Student: The target is the NTF2-related export protein from Trypanosomatidae.

Target sequence: MSEYADCTEVAKKALEFRQQFYQLLDNPERRGDIVALYAPNTPLLCEWNGHALPDTASIAAYLGGLPRTNHKVDCVDAQPLPGNERADSFLMTVHGVVTYDDEHKREFFQRFVIRKVEERYYIMNDYYRWLSEKE

Starting binder: GFSVYEIIFGSNPKLLAEFESFAKKNGIDLSKLNAKRYDAFKAEMKEKLSPKQFKALKKLIKKAFTQ

This is the structural model for those sequences.
């Protein structure tokens, strides 16, 4: 068996994961469920537009304070992480446009490090930021 | 934890200062804002502010998400 996951299989998993992620994020009533996608009971290396989010409680609090979002994903890239004991870890980068309150648009970038643990995929860290800055 | 206004404005110190000044001018005590969610924050502000003041707040929020 290859030490790398099949790139086609990783791409399929990444597309499924990003659909699930933004579906939860973009529904204010379901947004709280997004914490289940983050690795439980461990420190997280997560940062959203300069806000450090070291655990699932901080993630839930931060996202709860955002207006309603709609993420239009333009690009998803994923690759397995080499040198891993198992080829169950991958990097995923997402580029697109986020709309706030159906009106205010920003380009965004998000990078995930995702690891399979006991047959489920979890975010170990992410990095979310707006790509265009005005001022 | 995060107050909702800190989440909205905290990434832009200039806008945060502008909101804090707006709140002081309009008699809003930031220490008594208890909303944990965006919609609850907006409802609280709508109740405490006149329609004109709330419209001004909406413009500040727009600036936070269009920069």
């Amino acid at each position: 068996m290859s030490e790398y996951a099949d790139c086609t299989e990783v791409a399929k998993k990444a597309l499924e994961f990003r659909q699930q992620f933004y579906q939860l994020l973009d529904n204010p009533e379901r947004r709280g469920d997004i914490v289940a996608l983050y690795a439980p009971n461990t420190p997280l290396l997560c940062e959203w537009n300069g806000h450090a989010l070291p655990d699932t409680a901080s993630i839930a609090a931060y996202l709860g304070g955002l207006p309603r979002t709609n993420h239009k994903v333009d690009c998803v890239d994923a690759q397995p992480l080499p040198g891993n004991e198992r080829a169950d870890s991958f990097l995923m980068t997402v580029h697109g446009v986020v709309t706030y309150d159906d009106e205010h648009k920003r380009e965004f970038f998000q990078r995930f490090v995702i690891r399979k643990v006991e047959e489920r995929y979890y975010i170990m860290n992410d990095y979310y930021r707006w790509l265009s800055e005005k001022e | 934890g995060f107050s909702v206004y800190e989440i909205i404005f905290g990434s832009n110190p200039k806008l945060l200062a502008e909101f804090e000044s707006f709140a002081k001018k309009n008699g809003i005590d930031l220490s008594k804002l208890n909303a944990k969610r965006y919609d609850a924050f907006k409802a609280e502000m709508k109740e405490k502010l006149s329609p004109k003041q709330f419209k001004a707040l909406k413009k500040l929020i727009k600036k936070a998400f269009t920069q």

All structures and binding effects here are model predictions, so experiments might show something different.

In the binder, I7 rests against the target's Y62, G65 and L66, and S11 hydrogen-bonds to the backbone of target N49. Is I to F at position 7, with S to G at position 11, expected to increase affinity?

Tutor: No; a decrease is expected, so the starting design remains the incumbent. The mutant has no reliable predicted placement. The ring may crowd the site, or glycine may loosen the loop, but the two effects cannot be separated.

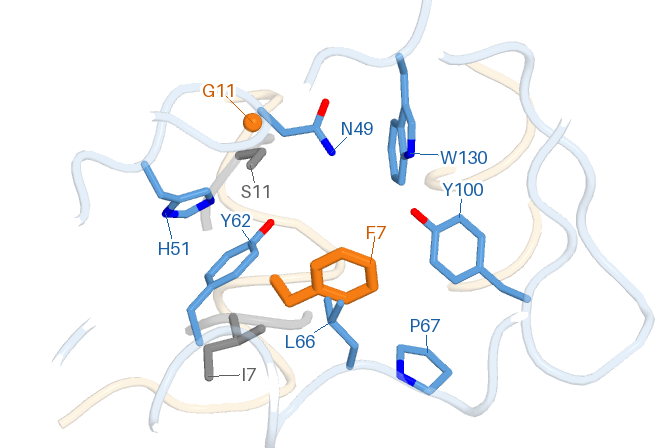
I to F at position 7 and S to G at position 11, with old side chains gray, new ones orange, and target residues including N49, Y62 and L66 blue. Here and below, any dashes link polar atoms that lie close in one sampled model; the text goes by what most predictions agree on, which may be fewer bonds.

Student: Binder Y38 lies against target G65, L66 and P67, hydrogen-bonds to D101, and pairs backbone to backbone with G64. Gain, loss or no change from Y to W at position 38?

Tutor: No change is predicted, and the incumbent stays. Tryptophan keeps only the P67 and D101 contacts. Elsewhere, binder F2 reaches target A61, and binder S11 trades its hydrogen bond for packing against target N49. These shifts may roughly cancel.

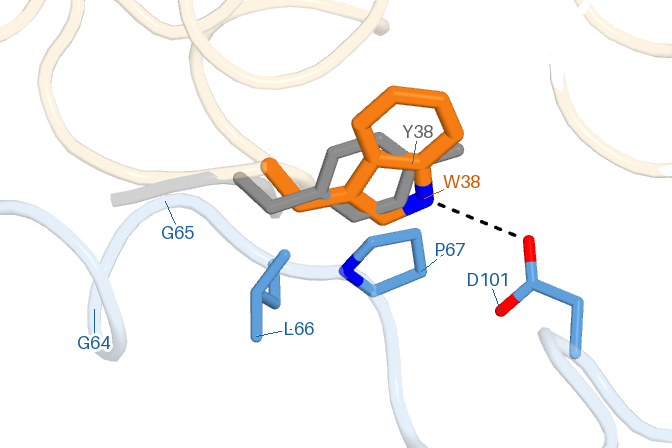
Y to W at position 38, beside target P67 and D101.

Student: Binder K62 leans on target H104. Might the mutant with K to R at position 62 bind more poorly?

Tutor: No; predicted binding is similar, so lysine stays. Arginine also leans on H104, plausibly because it too is long, flexible and positively charged.

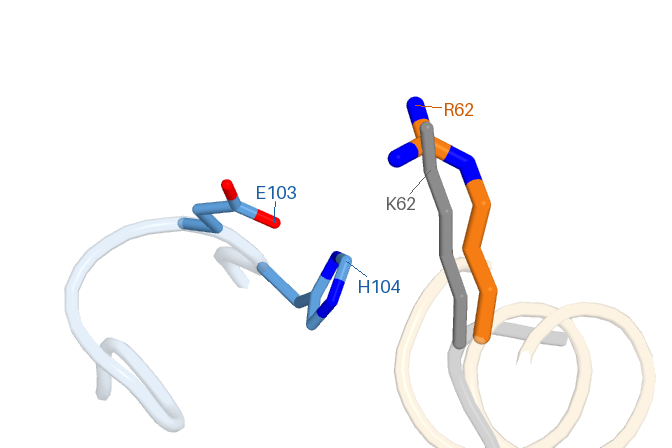
K to R at position 62, beside target E103 and H104.

Student: Is S to F at position 11, replacing the serine bonded to target N49, expected to increase affinity?

Tutor: No; a decrease is expected, and the mutant is dropped. Its position on the target is uncertain, but a bulky ring may not fit where the small serine sits.

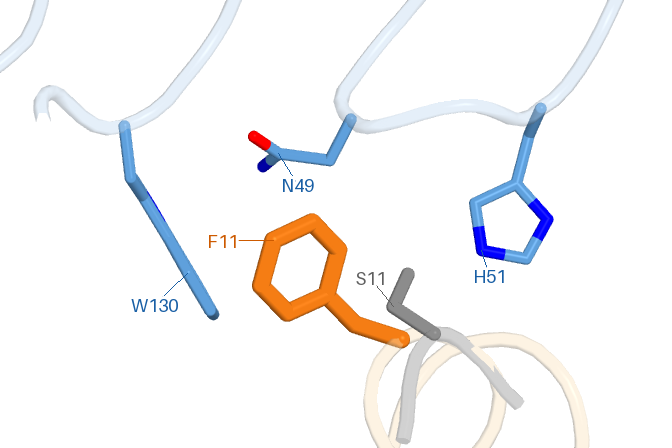
S to F at position 11, near target N49, H51 and W130.

Student: Gain, loss or no change from Y to Q at position 38, where tyrosine meets target G64 through P67 and D101?

Tutor: A predicted loss, with no dependable bound structure. Glutamine can form hydrogen bonds, but it lacks the flat ring that tyrosine and tryptophan lay against target P67, which may be what matters.

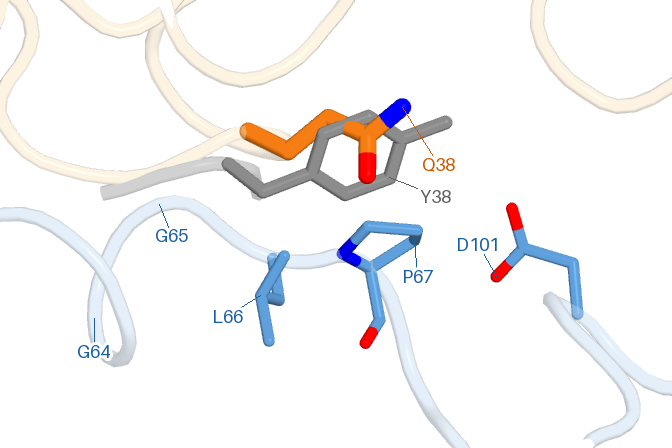
Y to Q at position 38, beside target G64 through P67 and D101.

Student: Might K to I at position 62, the contact with target H104, be expected to weaken binding?

Tutor: Yes, poorer binding is expected. There are no trustworthy contacts to inspect, though isoleucine lacks both the reach and the charge that lysine and arginine share.

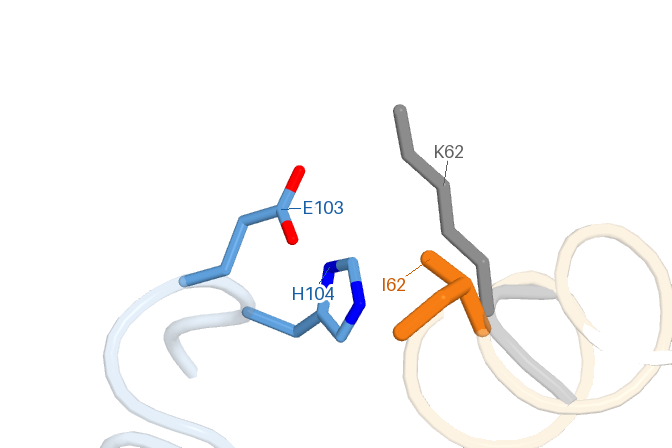
K to I at position 62, overlaid on the incumbent's pose near target E103 and H104.

Student: The binder's terminal Q67 makes a backbone hydrogen bond to target R106. Is Q to H at position 67 expected to increase affinity?

Tutor: No; no change is expected, and glutamine stays. Histidine both hydrogen-bonds to R106 and lies against it, apparently an equivalent way to hold the same partner.

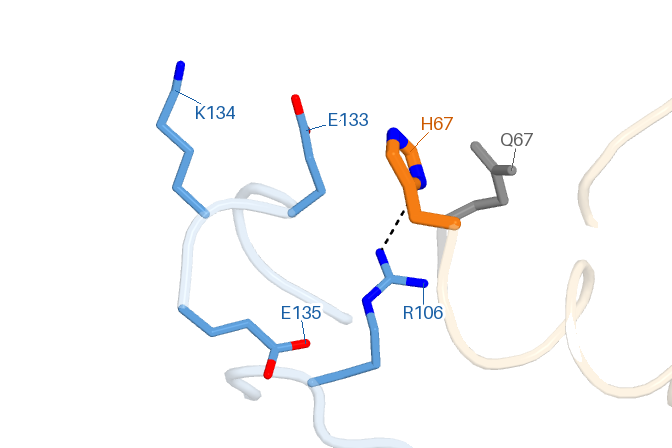
Q to H at position 67, near target R106 and E133.

Student: Gain, loss or no change from S to V at position 11, again at the bond to target N49?

Tutor: No change is predicted, so serine stays. Valine touches N49 without the hydrogen bond, and binder Y38 loses contact with target G65. Given the phenylalanine result, modest size may matter more here than the bond.

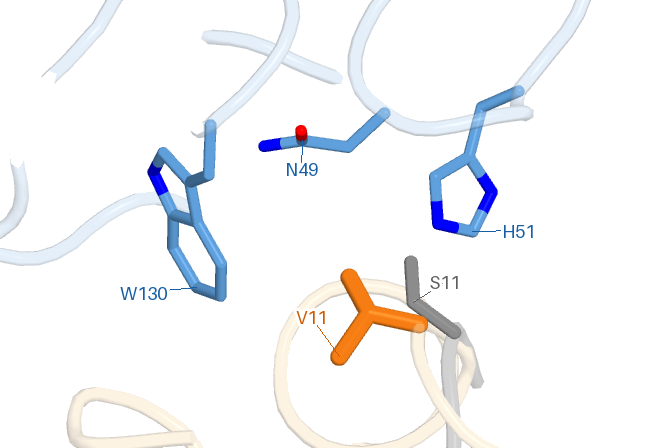
S to V at position 11, near target N49, H51 and W130.

Student: Might the mutant with K to F at position 62, where lysine meets target H104, bind more poorly?

Tutor: Yes, poorer binding is expected, with no clear docking arrangement. Both hydrophobic replacements fare badly, suggesting that this spot near the acidic target E103 prefers a flexible, positive side chain.

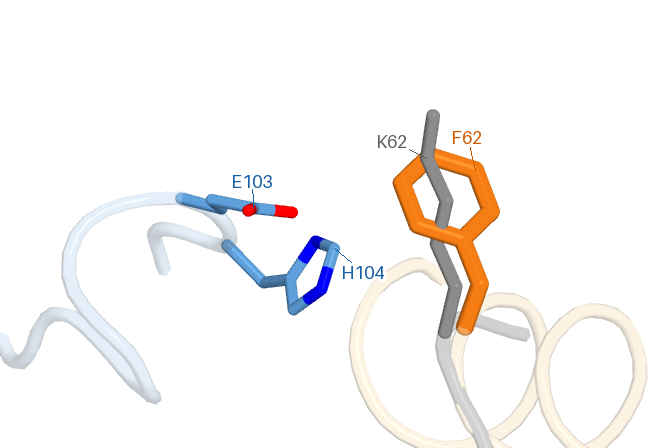
K to F at position 62, beside target E103 and H104.

Student: F2, in the binder's opening loop, nestles against target H51, L53 and Y62. Is F to Y at position 2 expected to increase affinity?

Tutor: Yes, an increase is expected, and this mutant becomes the incumbent. Y2 keeps H51 and L53, loses Y62, and hydrogen-bonds to the backbone of target A52. The added hydroxyl probably anchors a ring that already fits. At the other end, binder T66 gains a backbone hydrogen bond to target R106, and binder Q67 touches target E133.

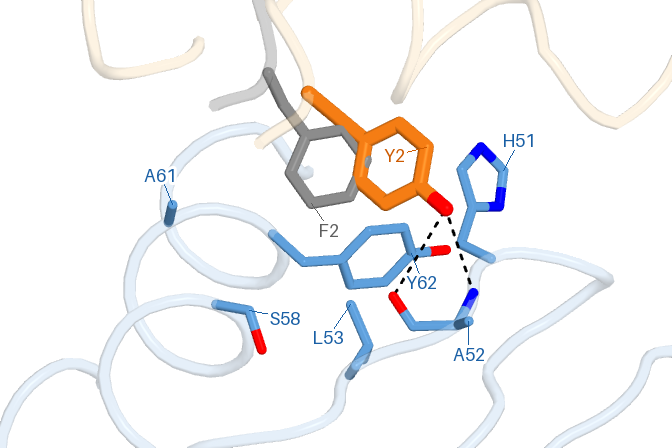
F to Y at position 2, among target H51, A52, L53 and Y62.

Student: I7, in the binder's first helix, contacts target Y62, G65 and L66, while binder loop residue R37 just grazes target G64. Gain, loss or no change from I to V at position 7 with R to K at position 37?

Tutor: A predicted gain, and both mutations are carried forward. V7 keeps the same partners and K37 settles against G64, although the contacts just gained by binder T66 and Q67 disappear. The smaller side chains may allow a closer fit, but neither can be credited alone.

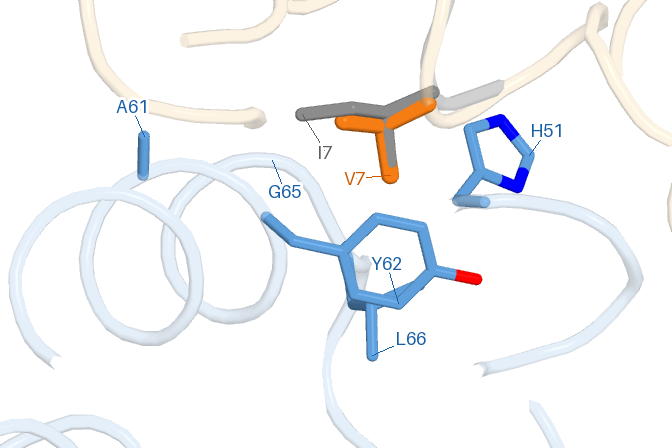
I to V at position 7, against target Y62, G65 and L66.

Student: Binder Y2 holds target H51, A52 and L53, and binder K37 meets target G64. Might Y to S at position 2 with K to L at position 37 weaken binding?

Tutor: Yes, much poorer binding is expected, and no convincing complex emerges. Serine probably cannot replace the ring's packing or reach A52, though leucine may contribute to the loss.

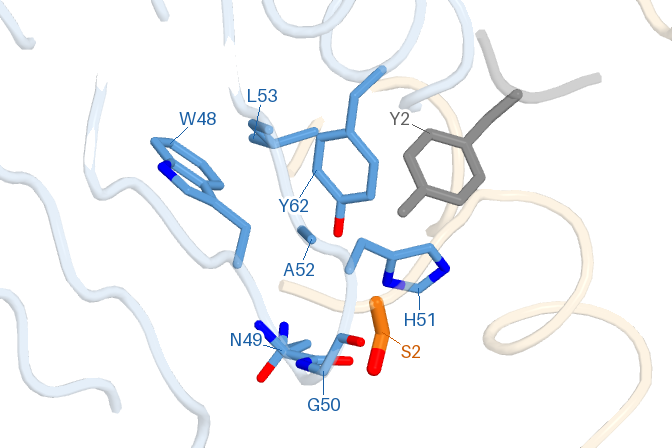
Y to S at position 2, overlaid on the incumbent's pose near target H51, A52 and L53.

Student: Is Y to K at position 2 with S to G at position 11 expected to increase affinity? The old residues bond to the target backbone at A52 and N49, respectively.

Tutor: No; a large decrease is expected. K2 and the G11 backbone both hydrogen-bond to target H51, but the ring's packing and both old bonds vanish, as does a backbone bond from binder E6 to H51. The new polar contacts seem a poor exchange.

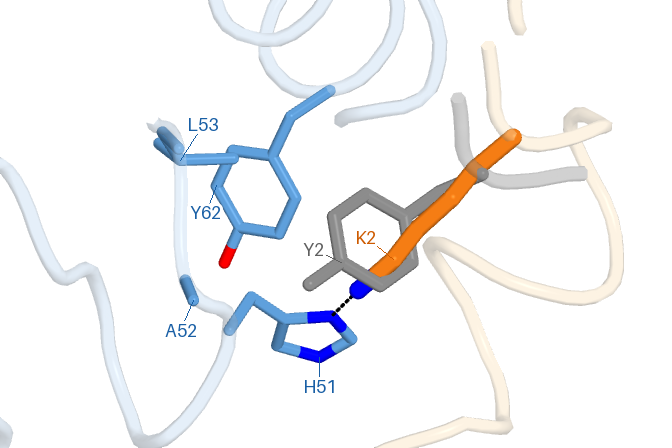
Y to K at position 2, near target H51, A52 and L53.

Student: The incumbent has that bond from E6 to target H51, and its V7 sits on target Y62, G65 and L66. Gain, loss or no change from E to L at position 6 with V to A at position 7?

Tutor: A large predicted loss, leaving the binder's placement unclear. Alanine may be too small to fill the patch, and leucine removes a charge. Either could be responsible.

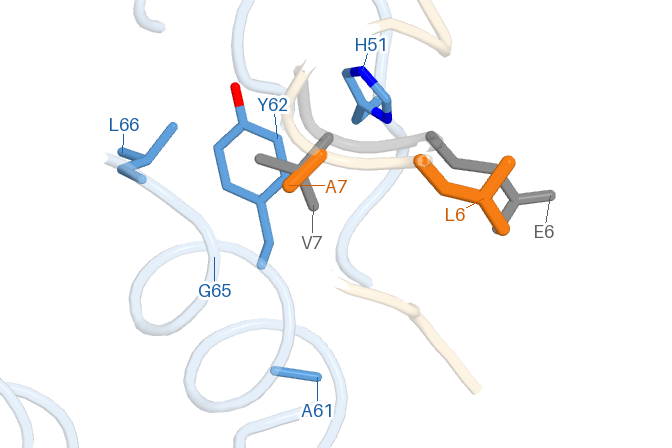
E to L at position 6 and V to A at position 7, near target H51, Y62, G65 and L66.

Student: In the binder's fourth helix, K62 touches target H104, and F65 sits among target P67, Y100, H104 and W130. Might K to R at position 62 with F to Y at position 65 weaken binding?

Tutor: No; predicted binding is similar, and the incumbent stays. Both residues keep their partners, R62 adds a salt bridge to target E103, and binder Y2 touches target Y62. The contacts do not explain why these additions bring no benefit.

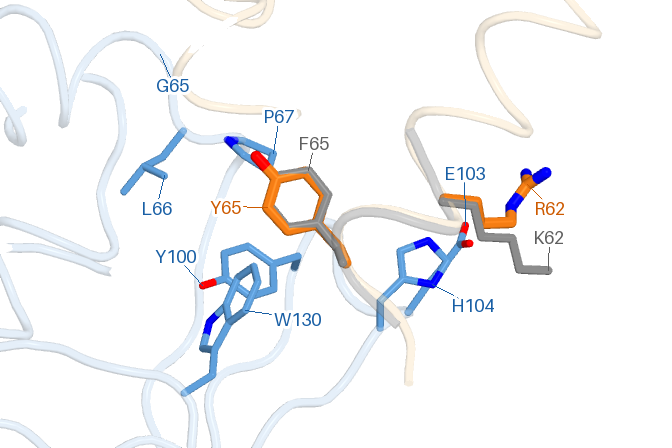
K to R at position 62 and F to Y at position 65, with target P67, Y100, E103, H104 and W130.

Student: Is Y to N at position 2 with S to M at position 11 expected to increase affinity? These replace the ring on target H51 and L53 and the serine bonded to target N49.

Tutor: No; a large decrease is expected, without a credible bound arrangement. Every mutant lacking a ring at position 2 fares badly, though each carries a second mutation. Here methionine may also be too large.

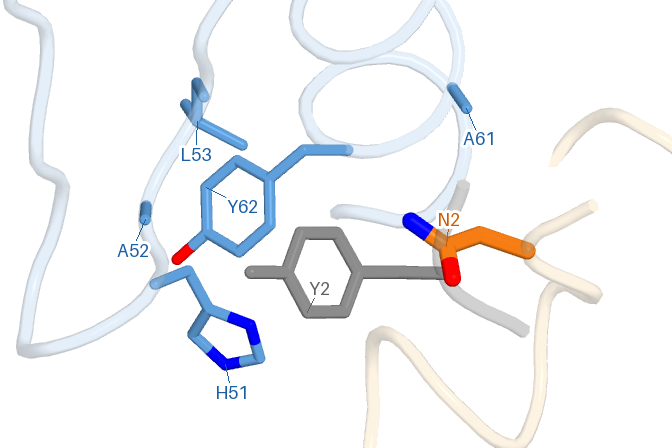
Y to N at position 2, near target H51, A52 and L53.

Student: Binder V7 covers target Y62, G65 and L66, while its neighbour I8 only brushes G65. Gain, loss or no change from V to S at position 7 with I to R at position 8?

Tutor: A large loss is predicted, and the new contacts cannot be trusted. Making both hydrophobic residues polar could spoil the contact patch or disturb how the helix sits within the binder.

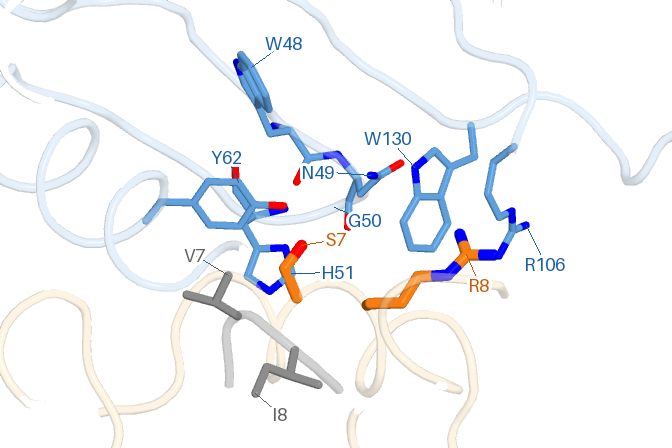
V to S at position 7 and I to R at position 8, overlaid on the incumbent's pose near target N49, H51, Y62 and W130.

Student: Binder Y38 now touches target L66 and P67 and bonds to G64 and D101. Might the mutant with Y to H at position 38 bind more poorly?

Tutor: No; it is predicted to bind better and becomes the incumbent. H38 gives up D101 but keeps the rest, and it both rests on target G65 and hydrogen-bonds to its backbone. A compact polar ring seems to suit the exposed backbone around these glycines.

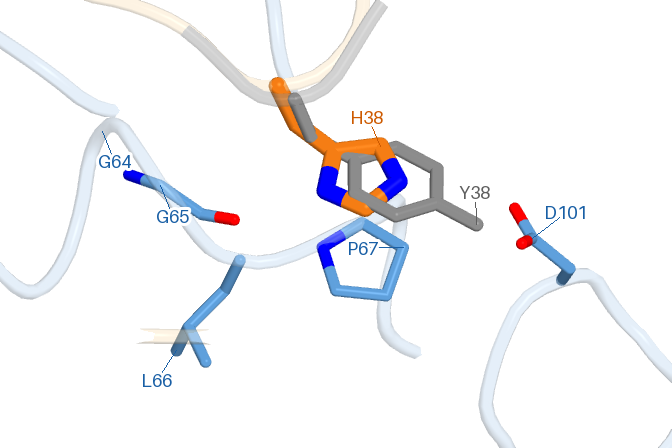
Y to H at position 38, beside target G64 through P67 and D101.

Student: In the binder's tail, T66 touches target H104, and Q67 makes a backbone bond to target R106. Is T to S at position 66 with Q to K at position 67 expected to increase affinity?

Tutor: Yes, an increase is expected, and both are kept. S66 hydrogen-bonds to H104 and, through its backbone, to R106, while K67 only skims target K105 and R106. The contacts point toward serine, perhaps freer to orient without threonine's methyl group, but no mutant isolates it.

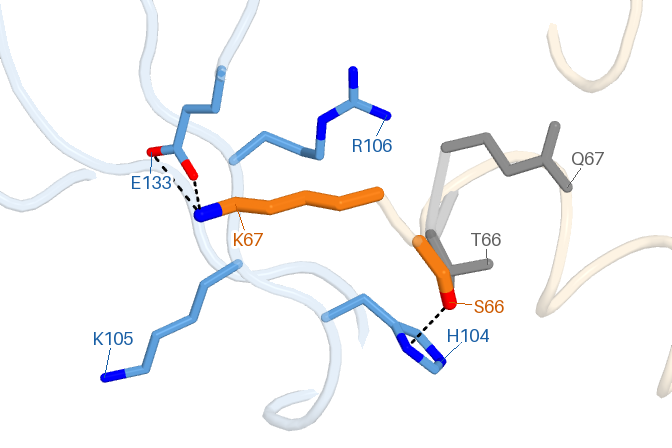
T to S at position 66 and Q to K at position 67, near target H104, K105 and R106.

Student: Which design comes out best overall?

Tutor: This incumbent, which carries Y2, V7, K37, H38, S66 and K67. It is predicted to bind far better than the start, with a confidently modelled interface.

Final binder: GYSVYEVIFGSNPKLLAEFESFAKKNGIDLSKLNAKKHDAFKAEMKEKLSPKQFKALKKLIKKAFSK

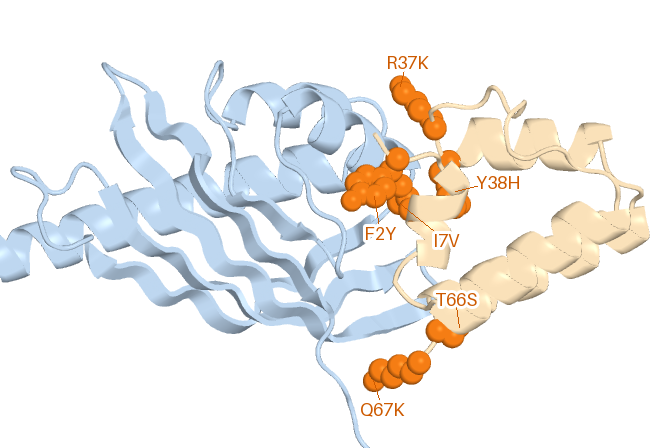
The final complex, with the target pale blue, the binder pale orange, and side chains that differ from the start as orange spheres.

Student: What does this target want from a binder?

Tutor: The predictions favor snug packing combined with hydrogen bonds to the target's backbone. That means tyrosine at binder position 2 for target H51, A52 and L53, a branched hydrophobic residue such as valine at position 7 for target Y62, G65 and L66, and a ring at position 38, preferably histidine, along target G64 through P67.

They also favor a small residue such as serine or valine at binder position 11 and a long, positive one at position 62. Phenylalanine or tyrosine at position 65 fills the site among target P67, Y100, H104 and W130, though nonaromatic residues are untested there. Serine at position 66, introduced alongside lysine at 67, ties the tail to target H104 and R106.

The predictions argue against a bulky ring at binder position 11, glutamine at 38 and hydrophobic residues at 62. Less certainly, because the evidence comes from paired mutations, they argue against removing the ring at position 2 or making position 7 tiny, polar or aromatic.